# Exploring a minibinder against a DUF2690 domain-containing protein

The target is a DUF2690 domain-containing protein.

Target sequence: MRPLTRKIVTLGGAAALTATGILGVASPASAATSCYAAGCNGKDPGTTVCQNDARTVATGWTGVELRYSPTCRAVWARKTNQSNGSTVNVHNTDGDYAWTSVPAWSKGWTTMVNDAGITAQAMETMDGGGVATTDWY

Starting binder: QQQKKKKLLRRLAKRVNKLMKEVDDPKELKKEAKDIIKEAAKVDPRFEKMAKKVFKNPDESVKNKVQALFGMIRMLLQ

Structure prediction before any mutation:
Amino acid sequence: MRPLTRKIVTLGGAAALTATGILGVASPASAATSCYAAGCNGKDPGTTVCQNDARTVATGWTGVELRYSPTCRAVWARKTNQSNGSTVNVHNTDGDYAWTSVPAWSKGWTTMVNDAGITAQAMETMDGGGVATTDWY
Amino acid sequence: QQQKKKKLLRRLAKRVNKLMKEVDDPKELKKEAKDIIKEAAKVDPRFEKMAKKVFKNPDESVKNKVQALFGMIRMLLQ
């Protein structure tokens, strides 16, 4: 079994599985697992229930997002890139750190870190040394 | 004392940024990154643990891992 580390969705890519016949498929339960707080560390939010109630709680000047799941009390960074690629990370006050590269014309997100009882921030770093951060949440 | 620590981290950030701009060879990038990790760990021991996780990812290029190191240094500079 190969580890699933691909957190990148190419905009307009053809590889996405389309749910049968129903816009916005309503049957996610068979694919999702649950986790809570530090138990979410390192897990892909796309394979957990955490994605189902996620919202963007902070955004950096480049559009990098801090995503938060109230059910899981966990966060991740997400970014949709235009013509330039970048790297995003999420980190919390306990020193947990998750990151991914995001190619140009792609959407990408990190694995999760704990946000229960502590705060976290998303960051984007760009070629040339530019940095954007979100507020802490 | 904290000011000396931040000064060193700023120098390391500049060094990583220069690496990302000027070096394309993955072997050279990896060699330089290992040295930067060692120096940063002297300043903040959390850095070694975090960097170890970054460099264990088999699905990312060395160049992308070096850019992740830049992000880690910038996080510590806050």
């Amino acid at each position: 079994m190969r580890p699933l580390t691909r957190k990148i969705v190419t905009l307009g890519g053809a590889a996405a599985l389309t749910a049968t016949g129903i816009l916005g498929v309503a049957s996610p339960a068979s694919a999702a697992t649950s986790c809570y707080a530090a138990g979410c560390n390192g897990k892909d939010p796309g394979t957990t229930v955490c994605q189902n109630d996620a919202r963007t709680v902070a955004t950096g000047w480049t559009g990098v997002e801090l995503r938060y799941s109230p059910t899981c009390r966990a966060v991740w960074a997400r970014k949709t890139n235009q013509s330039n690629g970048s790297t995003v990370n999420v980190h919390n006050t306990d020193g947990d750190y998750a990151w991914t590269s995001v190619p140009a014309w792609s959407k990408g997100w990190t694995t999760m870190v704990n946000d229960a009882g502590i705060t976290a921030q998303a960051m984007e770093t760009m070629d040339g040394g530019g940095v954007a951060t979100t507020d802490w949440y | 004392q904290q000011q000396k620590k931040k000064k060193l981290l700023r120098r390391l950030a500049k060094r990583v940024n220069k690496l990302m701009k000027e070096v394309d060879d993955p072997k050279e990038l990896k060699k330089e990154a290992k040295d930067i990790i060692k120096e940063a760990a002297k300043v903040d021991p959390r850095f070694e643990k975090m960097a170890k996780k970054v460099f264990k990812n088999p699905d990312e290029s060395v160049k992308n891992k070096v850019q992740a190191l830049f992000g880690m240094i910038r996080m510590l500079l806050q």

Every structure and binding outcome here is computed rather than measured.

## 1. E60K + Q67F

Q: The binder's loop residue E60 hydrogen-bonds to target S101 and touches W99; Q67, in helix 4, hydrogen-bonds to target T87 and T125. True or false: this candidate and the starting design, our first incumbent, are predicted to bind about equally.

A: False; predicted binding is far weaker, with no reliable pose. Reversing a charge and replacing an amide with a ring could disrupt both hydrogen-bonding sites.

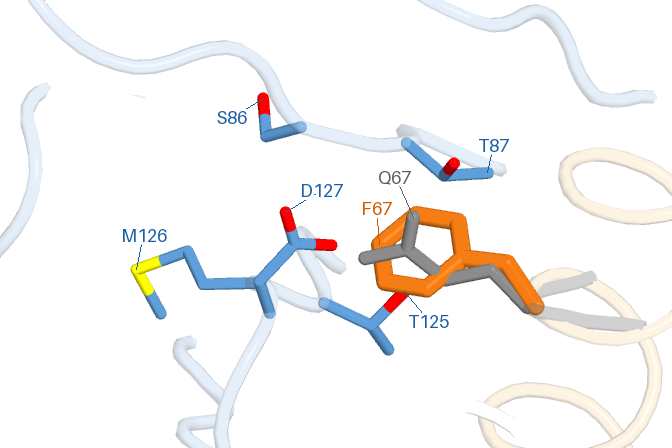
Q67F near target T87 and T125, with the variant overlaid on the earlier pose, the old side chain gray, the new orange and target residues blue. Dashes in these pictures mark polar contacts in a single prediction; a bond that most other predictions lack is treated as absent in the text.

## 2. N17G + F70I

Q: Binder N17, in helix 1, grazes target G128 and G129; F70, in helix 4, rests on target T125, G129 and V131. Is the predicted effect enhancing, neutral or detrimental?

A: Detrimental, and the pose is uncertain. Glycine may loosen the helix, or isoleucine may cover too little of the ring's patch.

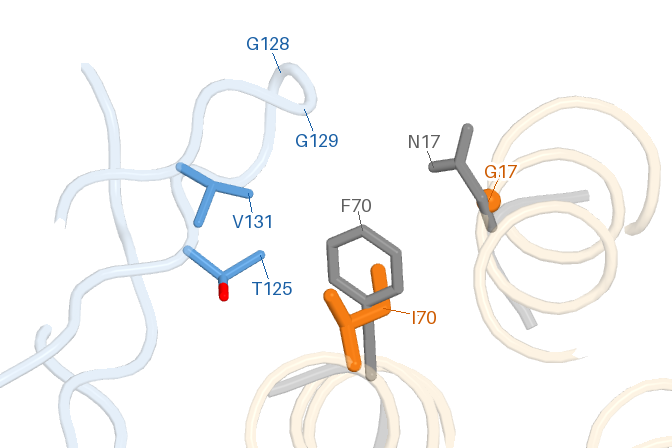
N17G + F70I beside target T125, G128, G129 and V131.

## 3. F70V

Q: Would replacing only the binder's F70, over target T125, G129 and V131, change predicted binding?

A: Yes, it is much weaker, and the binder cannot be placed confidently. Valine is probably too short to span this patch.

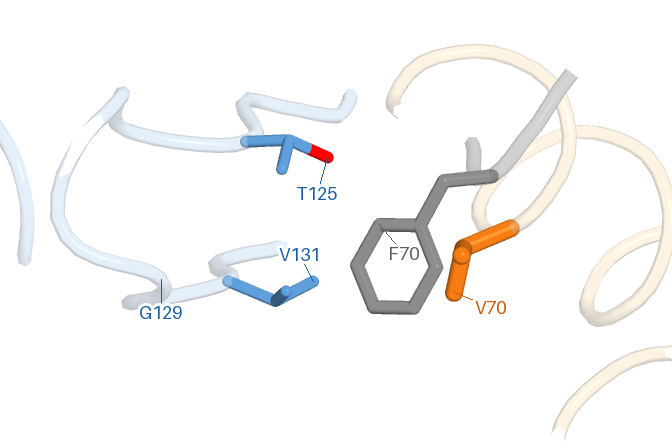
F70V with target T125, G129 and V131.

## 4. F70L

Q: True or false: with leucine replacing the ring on that same patch, the candidate is predicted to bind less tightly than the incumbent.

A: True. L70 only brushes target T125. Hydrophobicity alone seems insufficient: G129 has no side chain, leaving a surface that may suit a broad, flat ring.

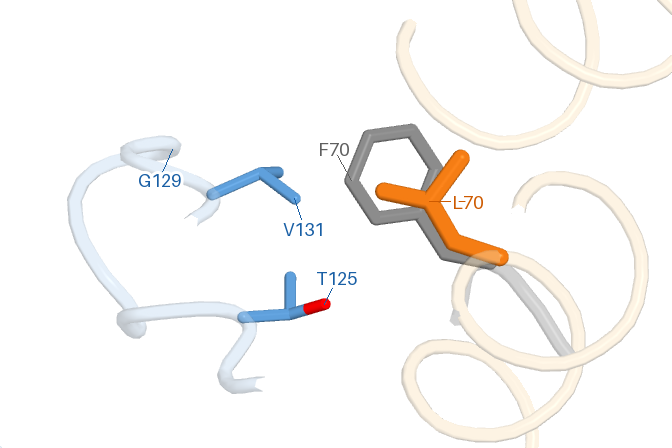
F70L beside target T125, G129 and V131.

## 5. N64S + Q67L

Q: In binder helix 4, N64 touches target W99 and hydrogen-bonds to S101, while Q67 bonds to target T87 and T125. Is predicted binding diminished?

A: No, it is enhanced, and this becomes the incumbent. L67 packs against target S86, T87, T125 and M126, and its backbone hydrogen-bonds to T125. S64 keeps only W99, while binder E60 now also packs against S101. Wider nonpolar packing may outweigh the lost side-chain bonds, though neither substitution is tested alone.

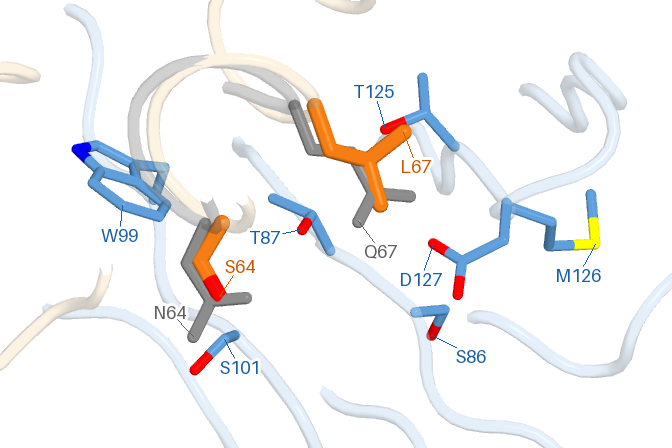
N64S + Q67L among target S86, T87, W99, S101, T125 and M126.

## 6. E60M + L67I

Q: Binder E60 bonds to target S101, and L67 sits against target S86, T87, T125 and M126. My budget covers only predicted improvements. Does this qualify?

A: No; predicted binding falls sharply, and no dependable pose emerges. Methionine cannot reproduce the carboxylate's hydrogen bonds, and isoleucine branches closer to the backbone. Either could be responsible.

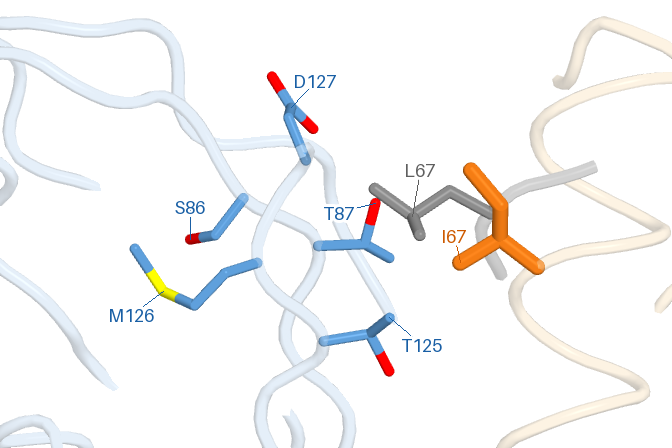
L67I near target S86, T87, T125 and M126.

## 7. R74Q

Q: The binder's R74, in helix 4, lies on target M123 and V131. Claim: candidate and incumbent have about equal predicted affinity. True or false?

A: True, so the incumbent stays. Q74 keeps both contacts, suggesting that these nonpolar partners use the side chain's carbon stem and do not need its charge.

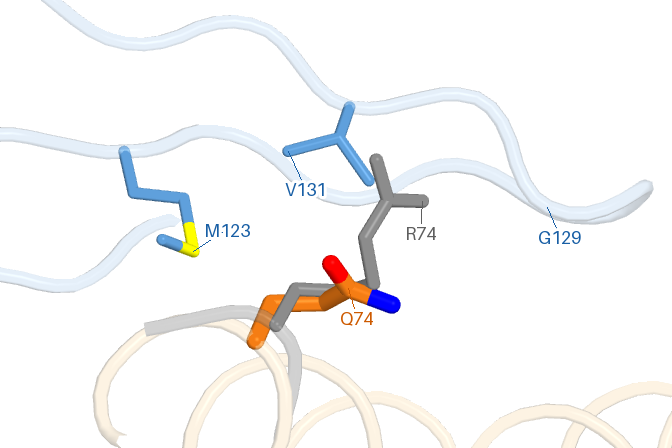
R74Q with target M123 and V131.

## 8. F70L

Q: Binder F70 still covers target T125, G129 and V131. Now that S64 and L67 are present, how would you classify leucine's predicted effect?

A: Strongly detrimental, with no trustworthy pose. The neighbouring substitutions apparently cannot compensate for the missing ring.

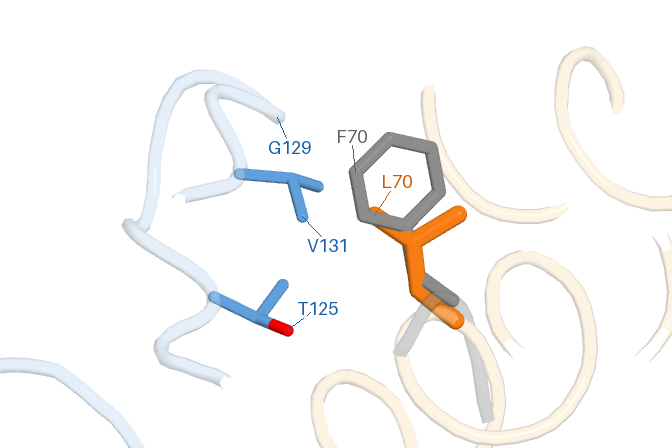
F70L against target T125, G129 and V131.

## 9. M75I

Q: Binder M75, late in helix 4, touches target H91 and Y97. Would isoleucine be expected to bind any differently?

A: Yes, far more strongly, and M75I is carried forward. I75 keeps both partners and adds target M123. Its compact, branched shape probably fits among the three better than flexible methionine does.

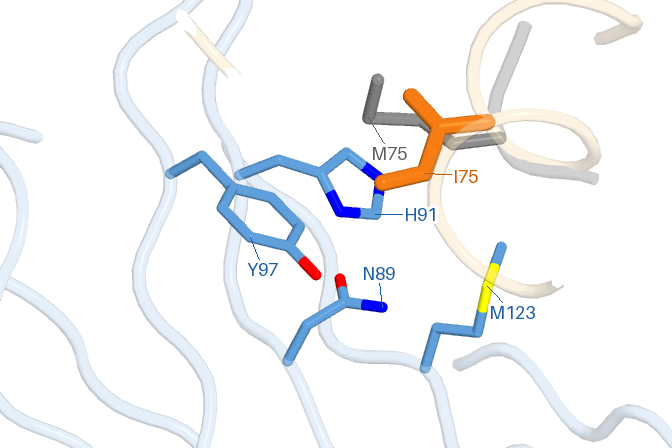
M75I among target H91, Y97 and M123.

## 10. N17F + E60D

Q: Binder N17 skims target G128 and G129; E60 lies on target W99 and S101 and hydrogen-bonds to T100 and S101. True or false: modelled binding weakens.

A: True. F17 packs against target G129, but D60 retains only W99, and binder L67 loses its backbone bond to target T125. Aspartate keeps the charge yet may be too short to reach glutamate's partners.

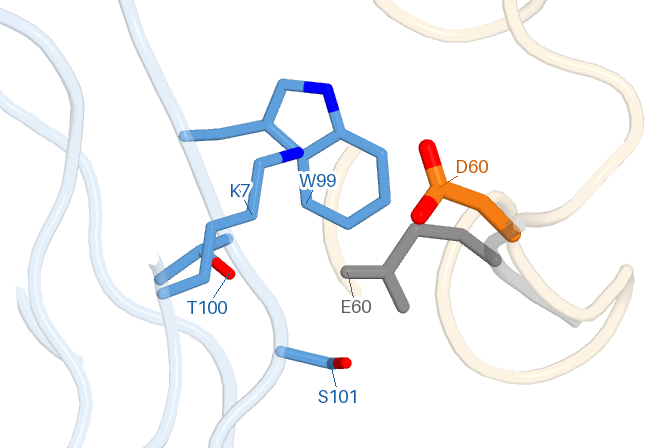
E60D near target W99, T100 and S101.

## 11. L67S + Q78Y

Q: Binder L67 packs against target S86, T87, T125 and M126, and the terminal Q78 hydrogen-bonds to target Q121. Does predicted binding diminish?

A: Yes, greatly. S67 hydrogen-bonds to target T87 and T125 but gives up leucine's packing, and Y78 finds no lasting partner. Binder R74 also leaves target M123. The new polar contacts apparently cannot repay these losses.

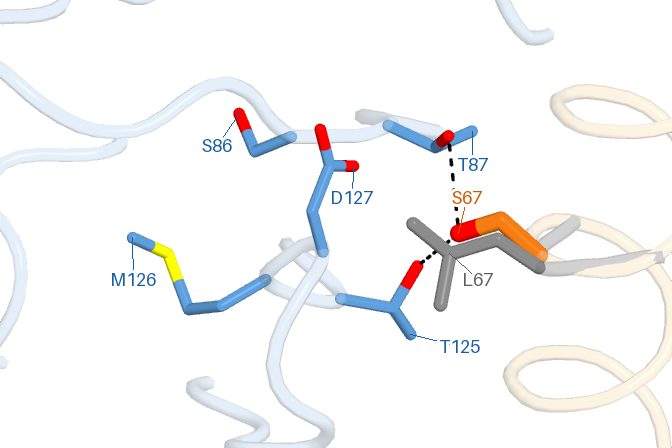
L67S beside target S86, T87, T125 and M126.

## 12. E60D + I75T

Q: Binder E60 bonds to target T100 and S101, while I75 nestles among target H91, Y97 and M123. If only predicted gains earn a place, does this candidate?

A: No; expected binding drops steeply and the pose is unresolved. Threonine branches like isoleucine but is smaller and polar, which may suit this site poorly. The shortened acid could also contribute.

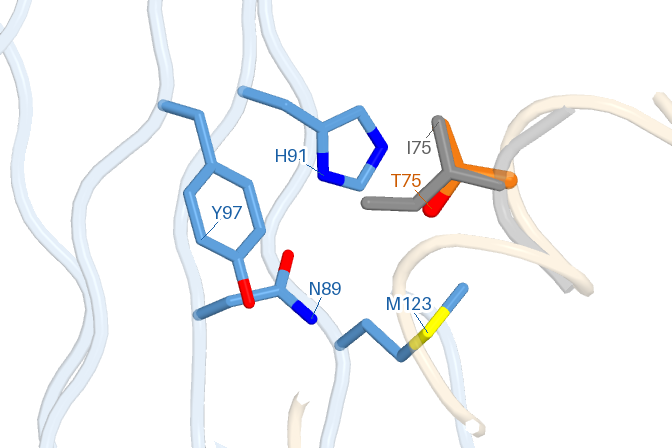
I75T near target H91, Y97 and M123, with the variant overlaid on the earlier pose.

## 13. L67M + A68M + F70L

Q: Along binder helix 4, L67 touches target S86, T87, T125 and M126, A68 touches W99, and F70 covers T125, G129 and V131. Claim: predicted binding stays about equal. True or false?

A: False; it is far weaker. M67 trades target M126 for D127 and loses the backbone bond, M68 adds N89, and L70 misses V131. Binder M72 and I75 both lose target Y97, so extra bulk at 68 may be displacing the helix, though F70L is already costly alone.

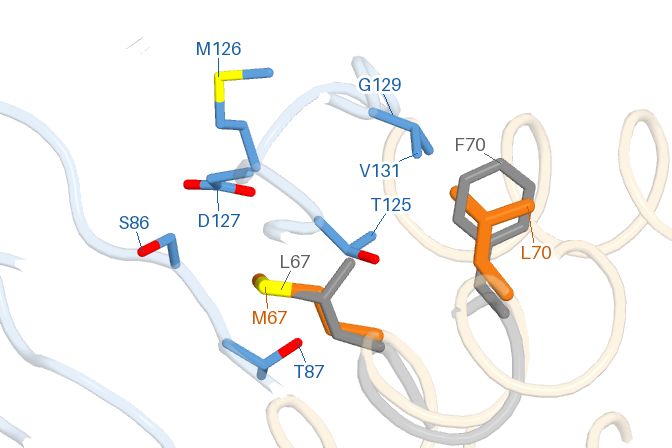
L67M + F70L with target T87, T125, M126, D127, G129 and V131.

## 14. K49R + N57D + R74H

Q: Binder K49, in helix 3, and loop residue N57 have no persistent target contacts; R74 rests on target M123 and V131. Is the computed effect enhancing, neutral or detrimental?

A: Enhancing, and all three substitutions join the incumbent. H74 keeps the same partners, R49 and D57 remain unengaged, and binder E60 loses its bond to target T100. These contacts do not explain the gain.

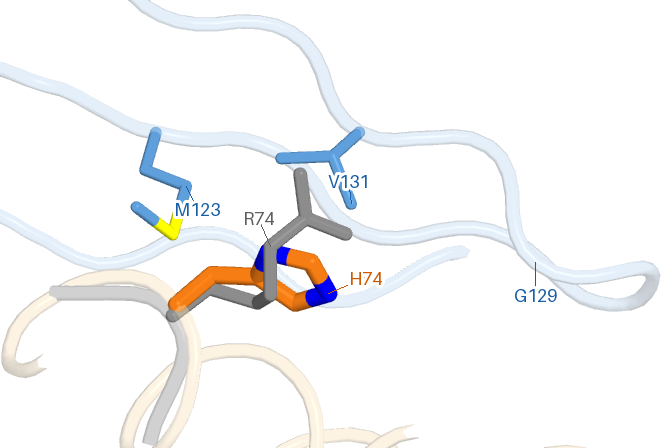
R74H beside target M123 and V131.

## 15. E60D + L67F + F70R

Q: Binder E60 bonds to target S101, while L67 and F70 both press on target T125 and its neighbours. Would this candidate differ from the incumbent in predicted binding?

A: Yes, it is much weaker, without a credible pose. A shorter acid, a bulkier residue at 67 and a charge replacing the ring could each disturb the fit.

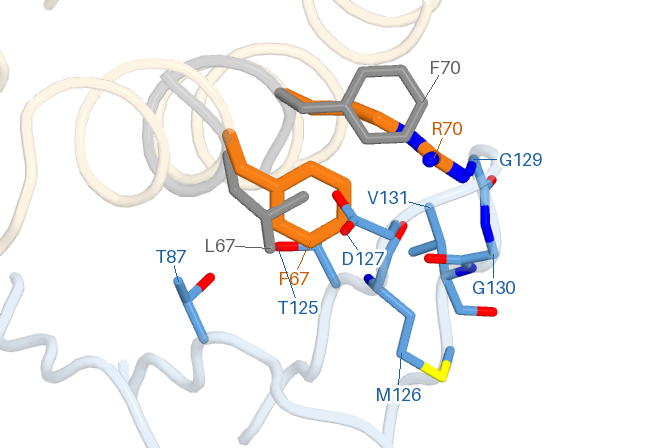
L67F + F70R near target T87, T125, G129 and V131, with the variant overlaid on the earlier pose.

## 16. V54I + K65A + M72L

Q: Binder V54, in helix 3, touches target Y97 and W99; in helix 4, K65 touches W99 and M72 touches Y97. True or false: this candidate is expected to bind less tightly.

A: True. I54 keeps only W99, A65 loses contact, and L72 stays on Y97. New contacts appear elsewhere, including binder K53 on target W99, but E60 lets go of target S101. Repacking around the tryptophan may shift the binder unfavourably.

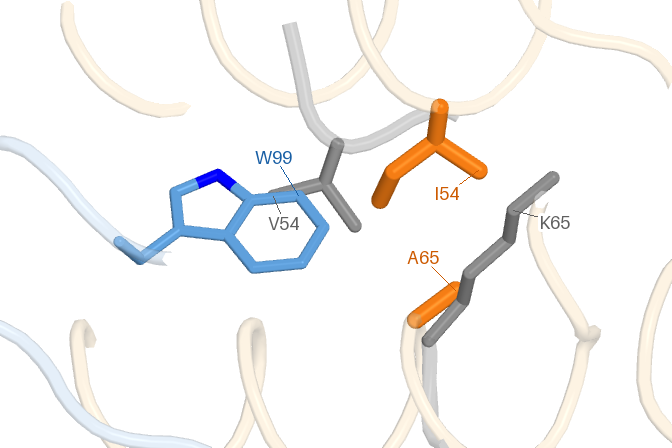
V54I + K65A around target W99, with the old binder overlaid on the new pose.

## 17. N17V + L76F

Q: Binder N17 lightly touches target G128 and G129; L76, in helix 4, has no stable target contact. Is modelled binding diminished?

A: No, it improves, giving a new incumbent. V17 packs against target G129, binder S64 regains target W99, and F76 stays off the interface. Valine may seat well against the glycine loop, or F76 may help the binder's own packing; their contributions cannot be separated.

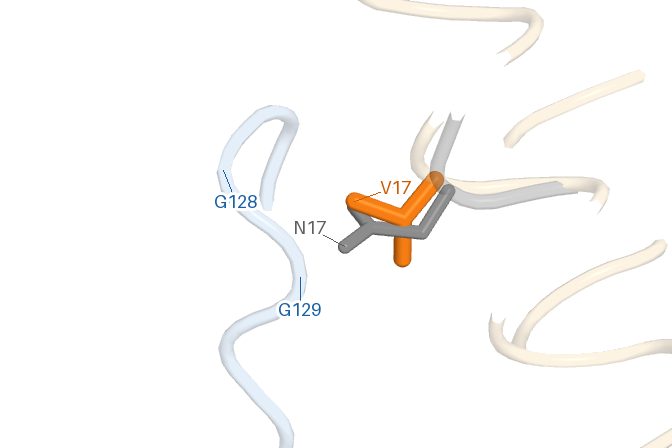
N17V beside target G128 and G129.

## 18. D59E + I75L

Q: The binder's loop residue D59 touches target K7, and I75 contacts target H91, Y97 and M123. I can afford only predicted improvements. Is this one?

A: No; predicted binding goes down. E59 exchanges K7 for a backbone hydrogen bond to target R6, and L75 loses M123. Leucine matches isoleucine in size, so branching position may matter, although D59E could share the cost.

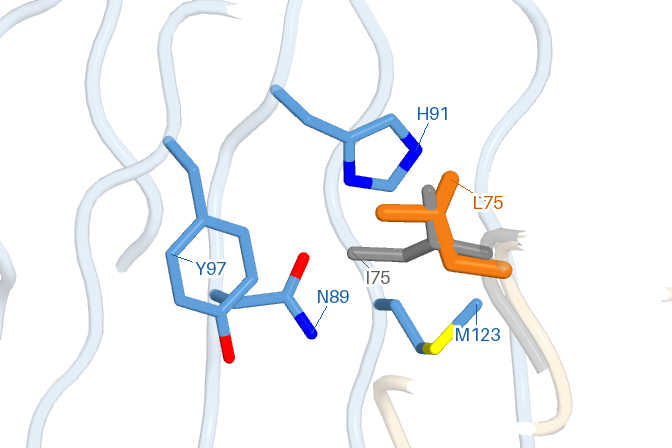
I75L among target H91, Y97 and M123.

## 19. K53P + I75A

Q: Binder K53, in helix 3, touches target L4, and I75 bridges target H91, Y97 and M123. Claim: candidate and incumbent are predicted to bind about equally. True or false?

A: False; predicted binding is far weaker. P53 loses L4 and A75 loses M123, which binder Q78 now touches. Binder S64 and K65 also leave target W99. Proline probably distorts helix 3, while alanine likely underfills its site.

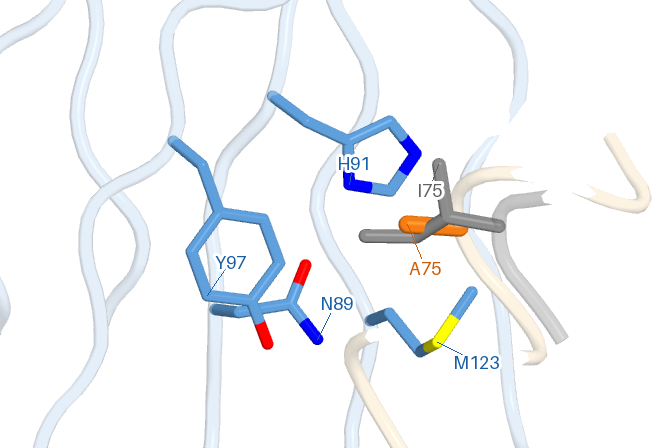
I75A with target H91, Y97 and M123.

## What this target wants

The best design is candidate 17, carrying N17V + K49R + N57D + N64S + Q67L + R74H + M75I + L76F. It has a confidently modelled interface and is predicted to bind far better than the start.

Final binder: QQQKKKKLLRRLAKRVVKLMKEVDDPKELKKEAKDIIKEAAKVDPRFERMAKKVFKDPDESVKSKVLALFGMIHIFLQ

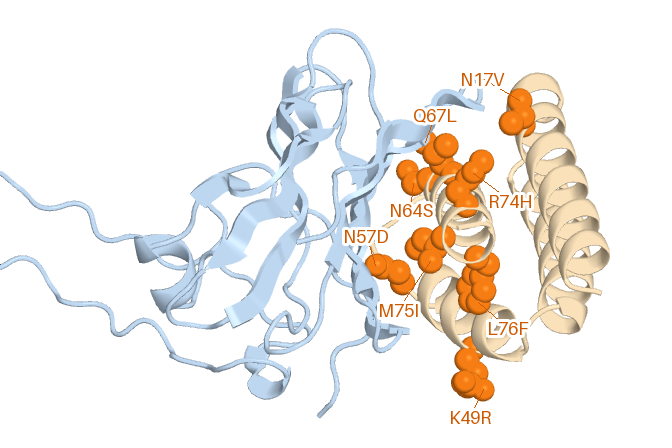
The final complex, with the target pale blue, the binder pale orange and side chains that differ from the start as orange spheres.

The predictions favor well-fitted nonpolar side chains along binder helix 4, laid against the target's strands. Single substitutions give the clearest evidence: phenylalanine at 70, over target T125, G129 and V131, and isoleucine at 75, reaching target H91, Y97 and M123. Position 74 is more forgiving, with arginine, glutamine and histidine all covering target M123 and V131.

Combined substitutions more tentatively favor leucine at 67 against target T87 and T125, paired with serine at 64, and valine at 17 by target G129. They also favor keeping glutamate at 60, long enough to hydrogen-bond to target S101, and preserving binder V54, K65, A68 and M72 around target W99 and Y97.

The predictions argue against aliphatic replacements at 70 and, less directly, against small or polar residues at 75, a shortened or non-acidic residue at 60, extra bulk at 68 and proline in helix 3.